Engineer: The target is a DUF2442 domain-containing protein from Comamonas.

Target sequence: MKVVARKVFPEVRLPAGETDVFDIRRTGASLEIVVKNLVDDTVTLHISFPHYEALLETDEGNHSAYWCSGQFKDGIVYEIAAGGLLSREQAMPGLLTSAAALPDVREWFIATCGCCVTVVSSTQPSYQLHTQR

Starting minibinder: MSRREERRERRRRGEISPREAGRALADEVESLSPEEVERINEEIRRRMPEDYLLFFANGKEILVPVNARALEEFRRLFREILEEYRRERR

Predicted structure:
Amino acid sequence: MKVVARKVFPEVRLPAGETDVFDIRRTGASLEIVVKNLVDDTVTLHISFPHYEALLETDEGNHSAYWCSGQFKDGIVYEIAAGGLLSREQAMPGLLTSAAALPDVREWFIATCGCCVTVVSSTQPSYQLHTQR
Amino acid sequence: MSRREERRERRRRGEISPREAGRALADEVESLSPEEVERINEEIRRRMPEDYLLFFANGKEILVPVNARALEEFRRLFREILEEYRRERR
């Protein structure tokens, strides 16, 4: 299946250089993912989901199909429209059967240099940028 | 040492990341036949034994050199092999 991805929050800018997922925080049903530049932490990206159906943390080496698709050039957060976990479950349910049936469910992908996070959710993510003073 | 720390250490030594390798090969990977992939992998094993990353994309297992110098040689070899193979099939 061919990978289709779209950048989310295209206005978000972190300092140039390698990024990483600093923290994944679950509070009740909500989820917050914290992304930082490895060297320059003056600006920190916080991505929030009011709830989620699935959360998967993976090493970047597991996503060679994404990297070869040419659709992950310079963003941090992406929507995976095809070729990811959710599309596979919608085509052949077995692991996320309830989520695969939700009409508004989407797959969101946070791409950093050492760690990647996949979130399956019917909610729209939001972000905040925190600056250090 | 975690996998994340290993990735950082390898990049510090000059190795490219899986993301960078995939970006560099995006057009080629999409167009490859299984026969083309096997031909390339045979050449990489022969020329660069144990200096490669196993890359899985589009149902294909592709051997990718992990340093900048080796990747450039791989791209050149890759194109030469493909051009020759495709010319033969005209």

Analyst: All structures and binding outcomes here are computed predictions, with no experiment behind them.

Engineer: How does a binder with Arg19Trp, Val29Ile and Phe56His compare with the starting design?

Analyst: It probably underperforms it. Arg19, in helix 2, lies against target Trp67 and hydrogen-bonds to Tyr78 and the backbones of Phe72 and Gly75, a network tryptophan is unlikely to reproduce. Val29 touches target Cys68, and Phe56's backbone bonds to target Ser64. The mutant has no reliable placement, and no single replacement can be blamed.

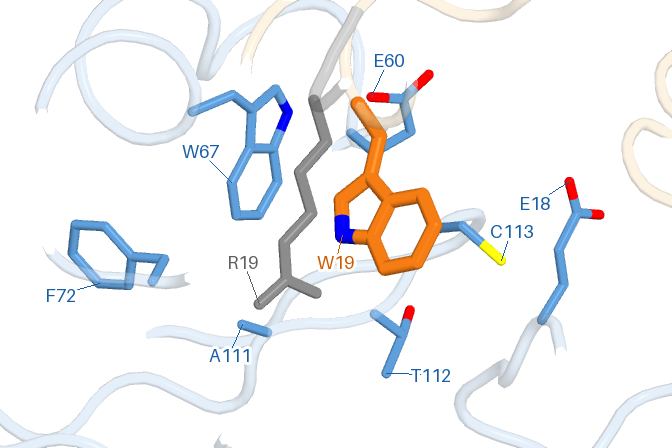
Arg19Trp near target Trp67 and Phe72, with the old side chain gray, the new one orange and target residues blue. Only one of the repeated predictions is pictured each time, with dashes for its possible hydrogen bonds; the description keeps to bonds found in a majority of the models.

Engineer: Is it a worse binder after Arg3Tyr and Glu30Lys?

Analyst: Yes, it is predicted to bind worse. Arg3, in helix 1, touches target Asp59, and Glu30, in helix 2, forms a salt bridge with target Lys2. Lysine there might repel its former partner, but the mutant's position is uncertain.

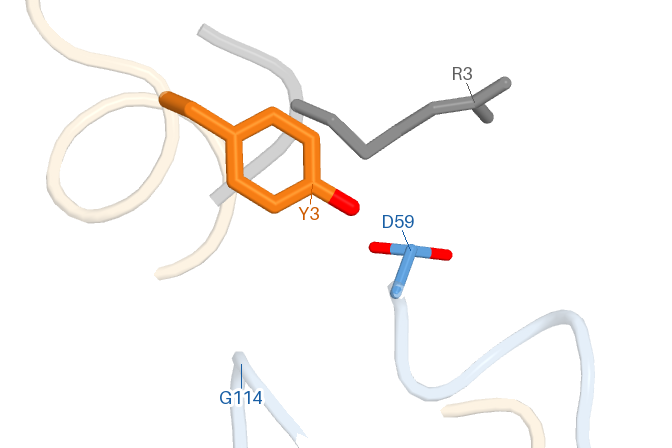
Arg3Tyr, laid onto the earlier pose, near target Asp59 and Gly114.

Engineer: Is Arg3Tyr with Arg7Glu bad news for binding?

Analyst: Yes, predicted binding suffers. Arg7, also in helix 1, pairs with target Asp59 and touches Glu60. No dependable pose emerges, perhaps because the replacements together remove positive charge and add negative charge beside an acidic patch.

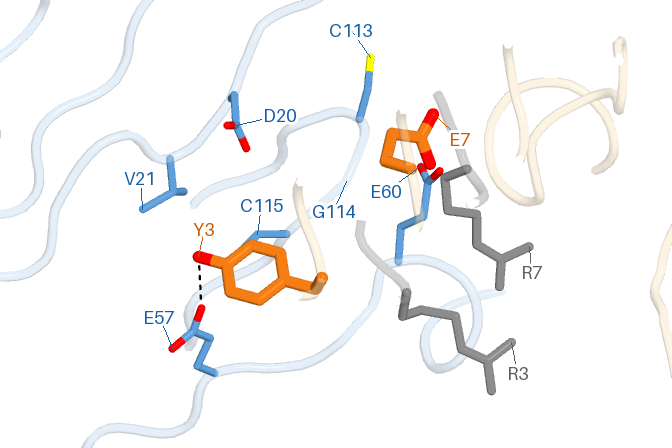
Arg3Tyr and Arg7Glu near target Asp20, Glu57 and Glu60.

Engineer: Is binding impaired by Ala26Leu?

Analyst: Yes, in the prediction. Ala26, in helix 2, rests against target Cys68. Leucine may be too bulky there, though the mutant's placement is too uncertain to show it.

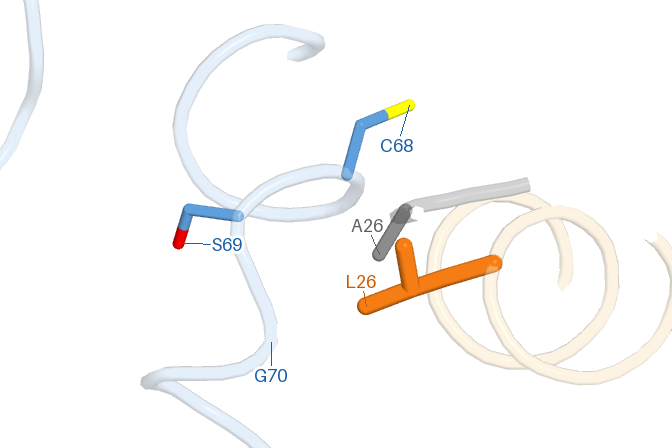
Ala26Leu near target Cys68, Ser69 and Gly70.

Engineer: Does Glu30Leu hurt or help?

Analyst: It is predicted to hurt, and no convincing complex forms. Leucine cannot keep the salt bridge to target Lys2. Both replacements at position 30 remove the negative charge, suggesting that it matters in the starting design.

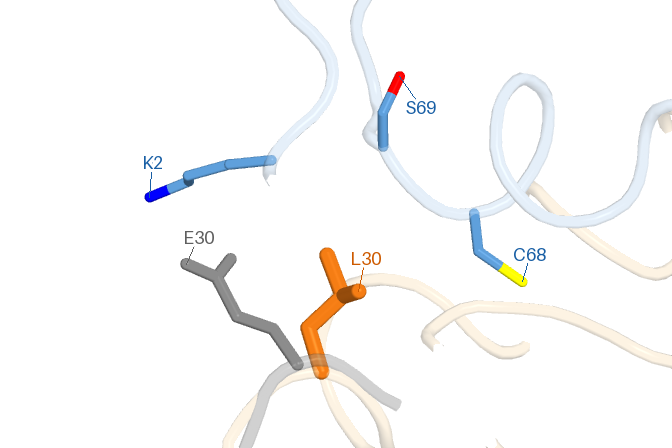
Glu30Leu, laid onto the earlier pose, near target Lys2 and Cys68.

Engineer: How does Arg23Gln compare with the running best?

Analyst: It probably outperforms it, and becomes the running best. This helix 2 position keeps its backbone bond with target Trp67 and now touches Gly70 and Lys73. Neutral glutamine may sit more comfortably beside that lysine. Binder Asn58 gains a backbone bond with target Cys68, while binder Ala26 and Val29 lose their packing against it.

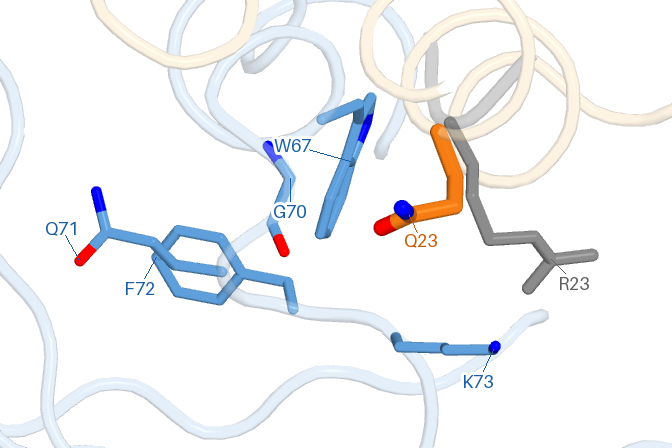
Arg23Gln near target Trp67, Gly70 and Lys73.

Engineer: Is it a worse binder after Arg11Tyr?

Analyst: Yes, predicted binding is far worse. Arg11, in helix 1, forms salt bridges with target Glu18 and Glu60. Tyrosine lacks the charge for either, which may be why the mutant finds no settled position.

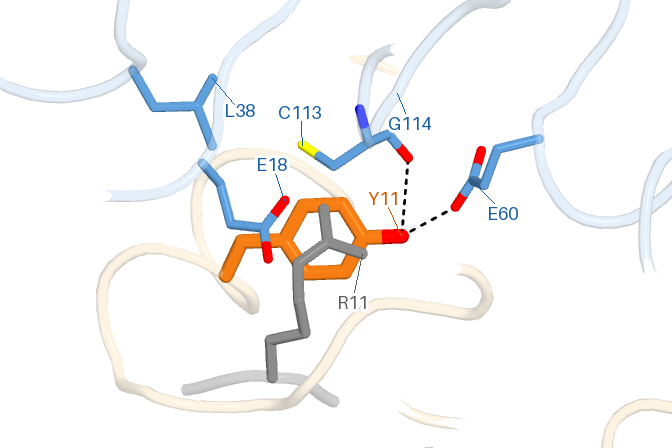
Arg11Tyr near target Glu18 and Glu60.

Engineer: Is Arg11Tyr with Arg19Asn bad news?

Analyst: Yes, predicted binding suffers badly, with no trustworthy pose. Besides losing Arg11's charge, the binder gets an asparagine probably too short to reach target Tyr78 and the nearby backbone. Arg11Tyr is damaging alone, so Arg19Asn's share is unclear.

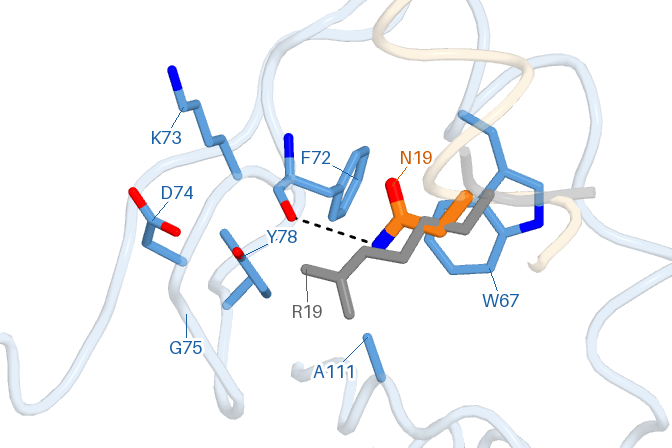
Arg19Asn near target Trp67, Phe72, Gly75 and Tyr78.

Engineer: Is binding impaired by Arg7Lys with Arg11Tyr?

Analyst: Yes, the prediction has it impaired. Lysine keeps the charge Arg7 offers target Asp59, but Arg11's salt bridges cannot survive, and the placement is again unreliable. That says little about lysine alone.

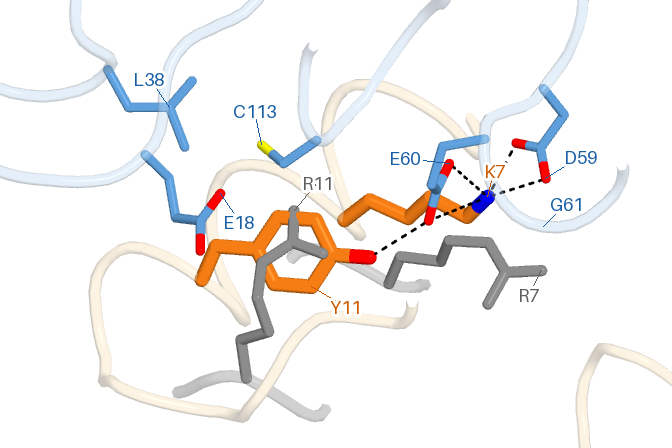
Arg7Lys and Arg11Tyr near target Glu18, Asp59 and Glu60.

Engineer: Do Arg7Phe and Ala68Gly hurt or help?

Analyst: They are predicted to help, and both carry forward. Position 7 leaves target Asp59 and Glu60 to lay its ring against Gly17, Glu18, Leu38 and Cys113, while binder Arg69 takes up a salt bridge with Asp59. Binder Ala68, in a loop, has no steady contact, but glycine there makes backbone bonds to target Gly61 and Ser64. Having no side chain may let it approach closely, though neither replacement is isolated.

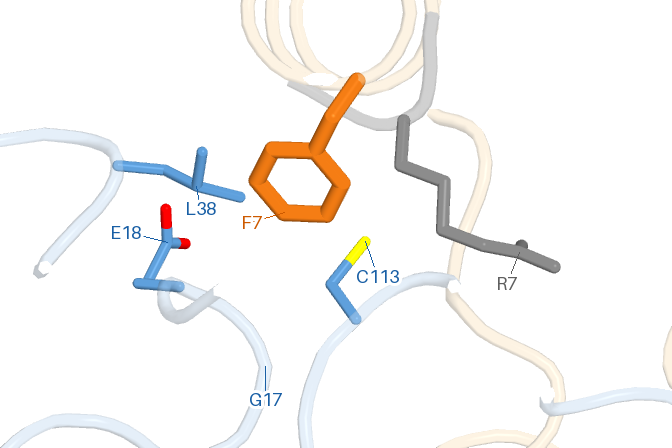
Arg7Phe, with the old binder laid onto the new pose, near target Glu18, Leu38 and Cys113.

Engineer: How does Arg11Tyr compare with this running best?

Analyst: It probably underperforms it by a wide margin. Arg11 now pairs only with target Glu18, yet the mutant still cannot be placed reliably. That salt bridge appears to be an anchor.

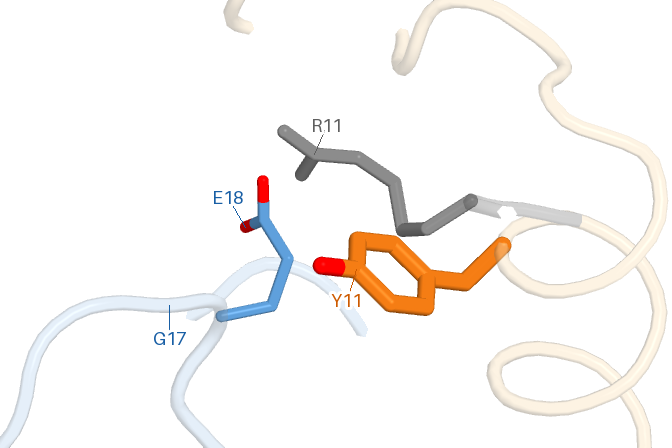
Arg11Tyr near target Gly17 and Glu18.

Engineer: Is this version a worse binder after Ala26Leu?

Analyst: Yes, far worse in the prediction. Ala26 only grazes target Cys68, Ser69 and Gly70, but light contact need not mean spare room. With leucine the pose becomes uncertain, which again suggests crowding.

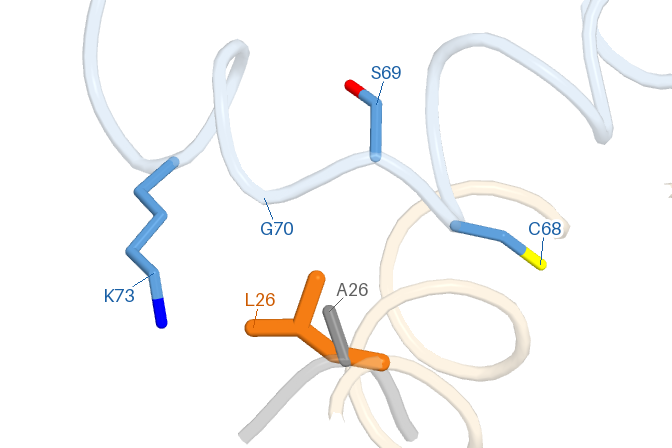
Ala26Leu near target Cys68, Ser69, Gly70 and Lys73.

Engineer: Are Arg4Trp, Phe7Asn and Ala26Leu together bad news?

Analyst: Yes, predicted binding falls sharply. In helix 1, Arg4 touches target Leu38, whereas tryptophan also spreads over Asp20, Val21, Phe22 and Lys36. Asn7 gives up most of the ring's contacts and bonds to target Asp20. Leu26 presses on target Cys68, and binder Gln23 loses its backbone bond with target Trp67. Leucine may displace helix 2, but the other replacements could contribute.

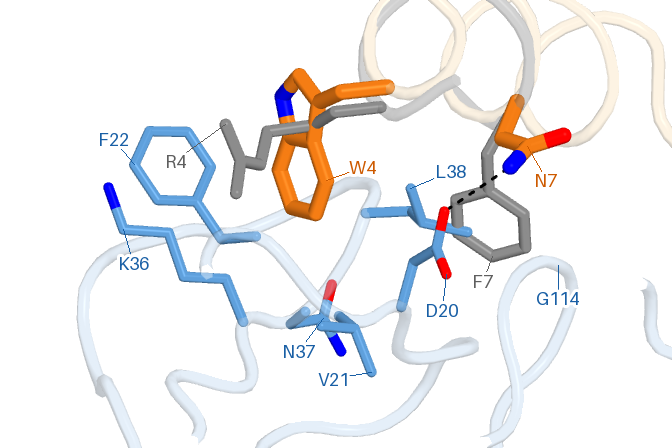
Arg4Trp and Phe7Asn, with the old binder laid onto the new pose, near target Asp20, Phe22 and Leu38.

Engineer: Is binding impaired by Gly68His?

Analyst: Yes, predicted binding is severely impaired. Histidine touches target Gly61 but loses glycine's backbone bonds to it and to Ser64. Binder Pro65 also loses its bond to target Ser64, and binder Arg69 its salt bridge with target Asp59. The side chain probably pushes the loop out of place.

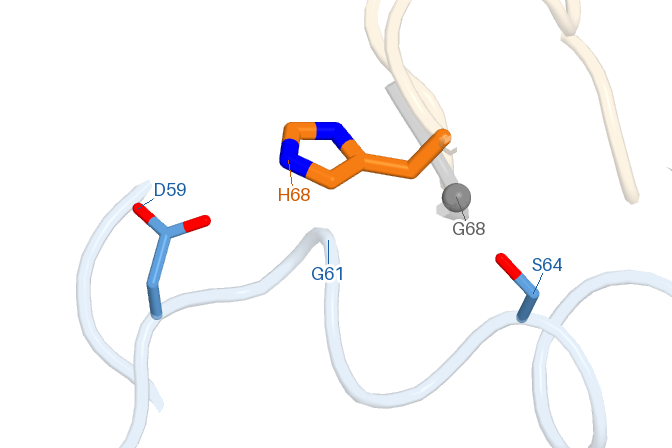
Gly68His near target Asp59, Gly61 and Ser64.

Engineer: Does Arg8Lys hurt or help?

Analyst: It is predicted to hurt. Arg8, in helix 1, brushes target Leu38 and Val39, and lysine brushes only Leu38. The charge is kept, and binder Arg4 even gains a salt bridge with target Asp41, so the contacts don't explain the loss.

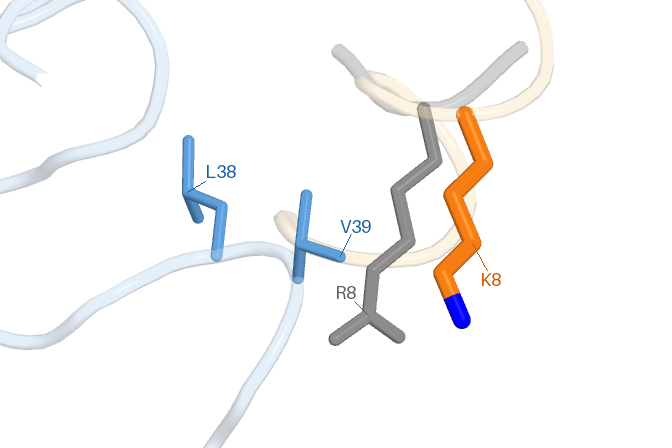
Arg8Lys near target Leu38 and Val39.

Engineer: How does Phe7Ser compare with the running best?

Analyst: It probably outperforms it, and is kept. Serine trades the ring's packing around target Leu38 and Cys113 for a hydrogen bond to Glu60. Binder Arg3 and Arg4 gain salt bridges with target Asp59 and Glu57, respectively. A small polar residue may let helix 1 settle against the acidic patch.

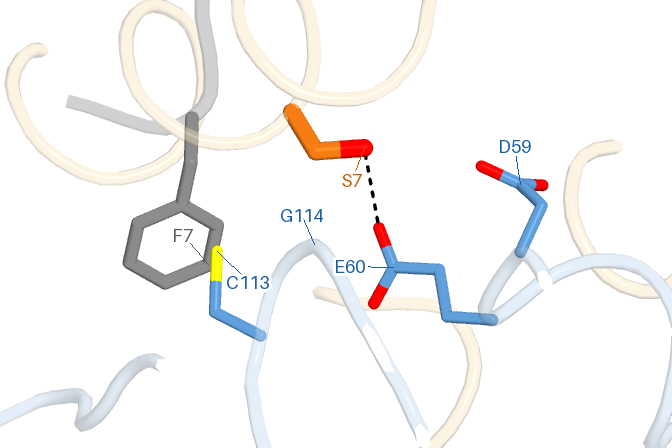
Phe7Ser, with the old binder laid onto the new pose, near target Asp59, Glu60 and Cys113.

Engineer: Is it a worse binder after Met48Gln, Phe55Val and Phe56Glu?

Analyst: No, it is predicted to bind better, and all three carry forward. Loop position 48 makes no steady contact either way. In strand 1, Phe55 has none either, but Val55 takes over Phe56's place against target Ala65, Cys68 and Ser69. Glu56 lies against target Lys2, whose charge may suit it, and both it and binder Leu54 make backbone bonds with target Met1. Binder Gly68 loses its bond to target Ser64. The strand seems to shift, but the credit cannot be divided.

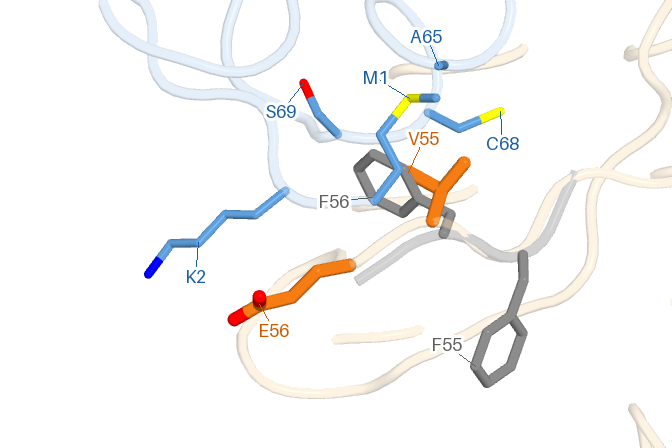
Phe55Val and Phe56Glu, with the old binder laid onto the new pose, near target Met1, Lys2 and Cys68.

Engineer: Are Leu25Tyr and Val66Tyr bad news?

Analyst: No, predicted binding rises, and both are kept. In helix 2, Leu25 only skims target Cys68, whereas tyrosine rests against it. Binder Val55 leaves that cysteine and gains contact with target Met1. Loop position 66 keeps its backbone bond to target Ser64. The ring at 25 may cover Cys68 better, but neither replacement appears alone.

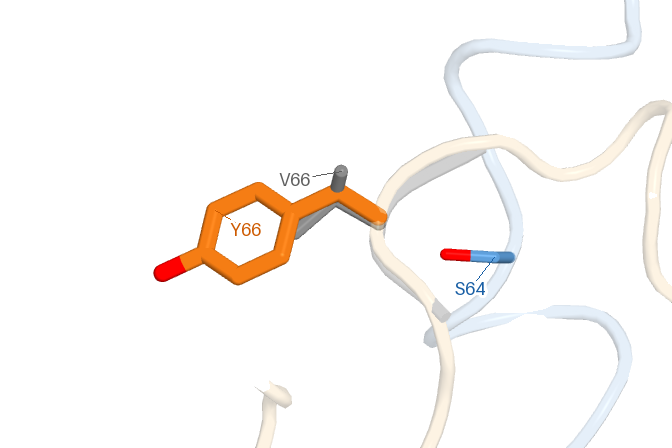
Val66Tyr near target Ser64.

Engineer: Which design is best overall?

Analyst: That last mutant, predicted to bind far better than the starting design, with a confidently modelled interface. It carries Arg7Ser, Arg23Gln, Leu25Tyr, Met48Gln, Phe55Val, Phe56Glu, Val66Tyr and Ala68Gly.

Final sequence: MSRREESRERRRRGEISPREAGQAYADEVESLSPEEVERINEEIRRRQPEDYLLVEANGKEILVPYNGRALEEFRRLFREILEEYRRERR

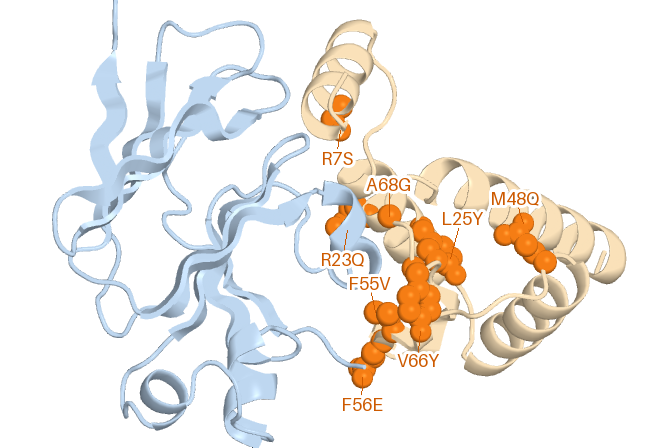
The final complex, with the target pale blue, the binder pale orange and side chains that differ from the start as orange spheres.

Engineer: What does this target want from a binder?

Analyst: The predictions favor arginines facing its acidic residues: binder Arg11 at target Glu18, with the clearest support, Arg3 at Asp59, Arg4 at Asp20, and Arg69 at Asp59 and Glu60. Among them, position 7 does better with small, polar serine than with phenylalanine.

Around target Trp67 and Cys68, they favor neutral glutamine at binder position 23 and small alanine at 26. Binder Arg19 keeps its hydrogen-bond network and Tyr25 covers the cysteine, though neither is tested alone. Backbone bonds also carry the interface, from binder Leu54 and Glu56 to target Met1, Pro65 and Tyr66 to target Ser64, and Gly68 to target Gly61.

On the binder, the predictions argue against bulk at 26 or 68, tyrosine at 11, lysine at 8 and, at least in the starting design, removing the negative charge at 30.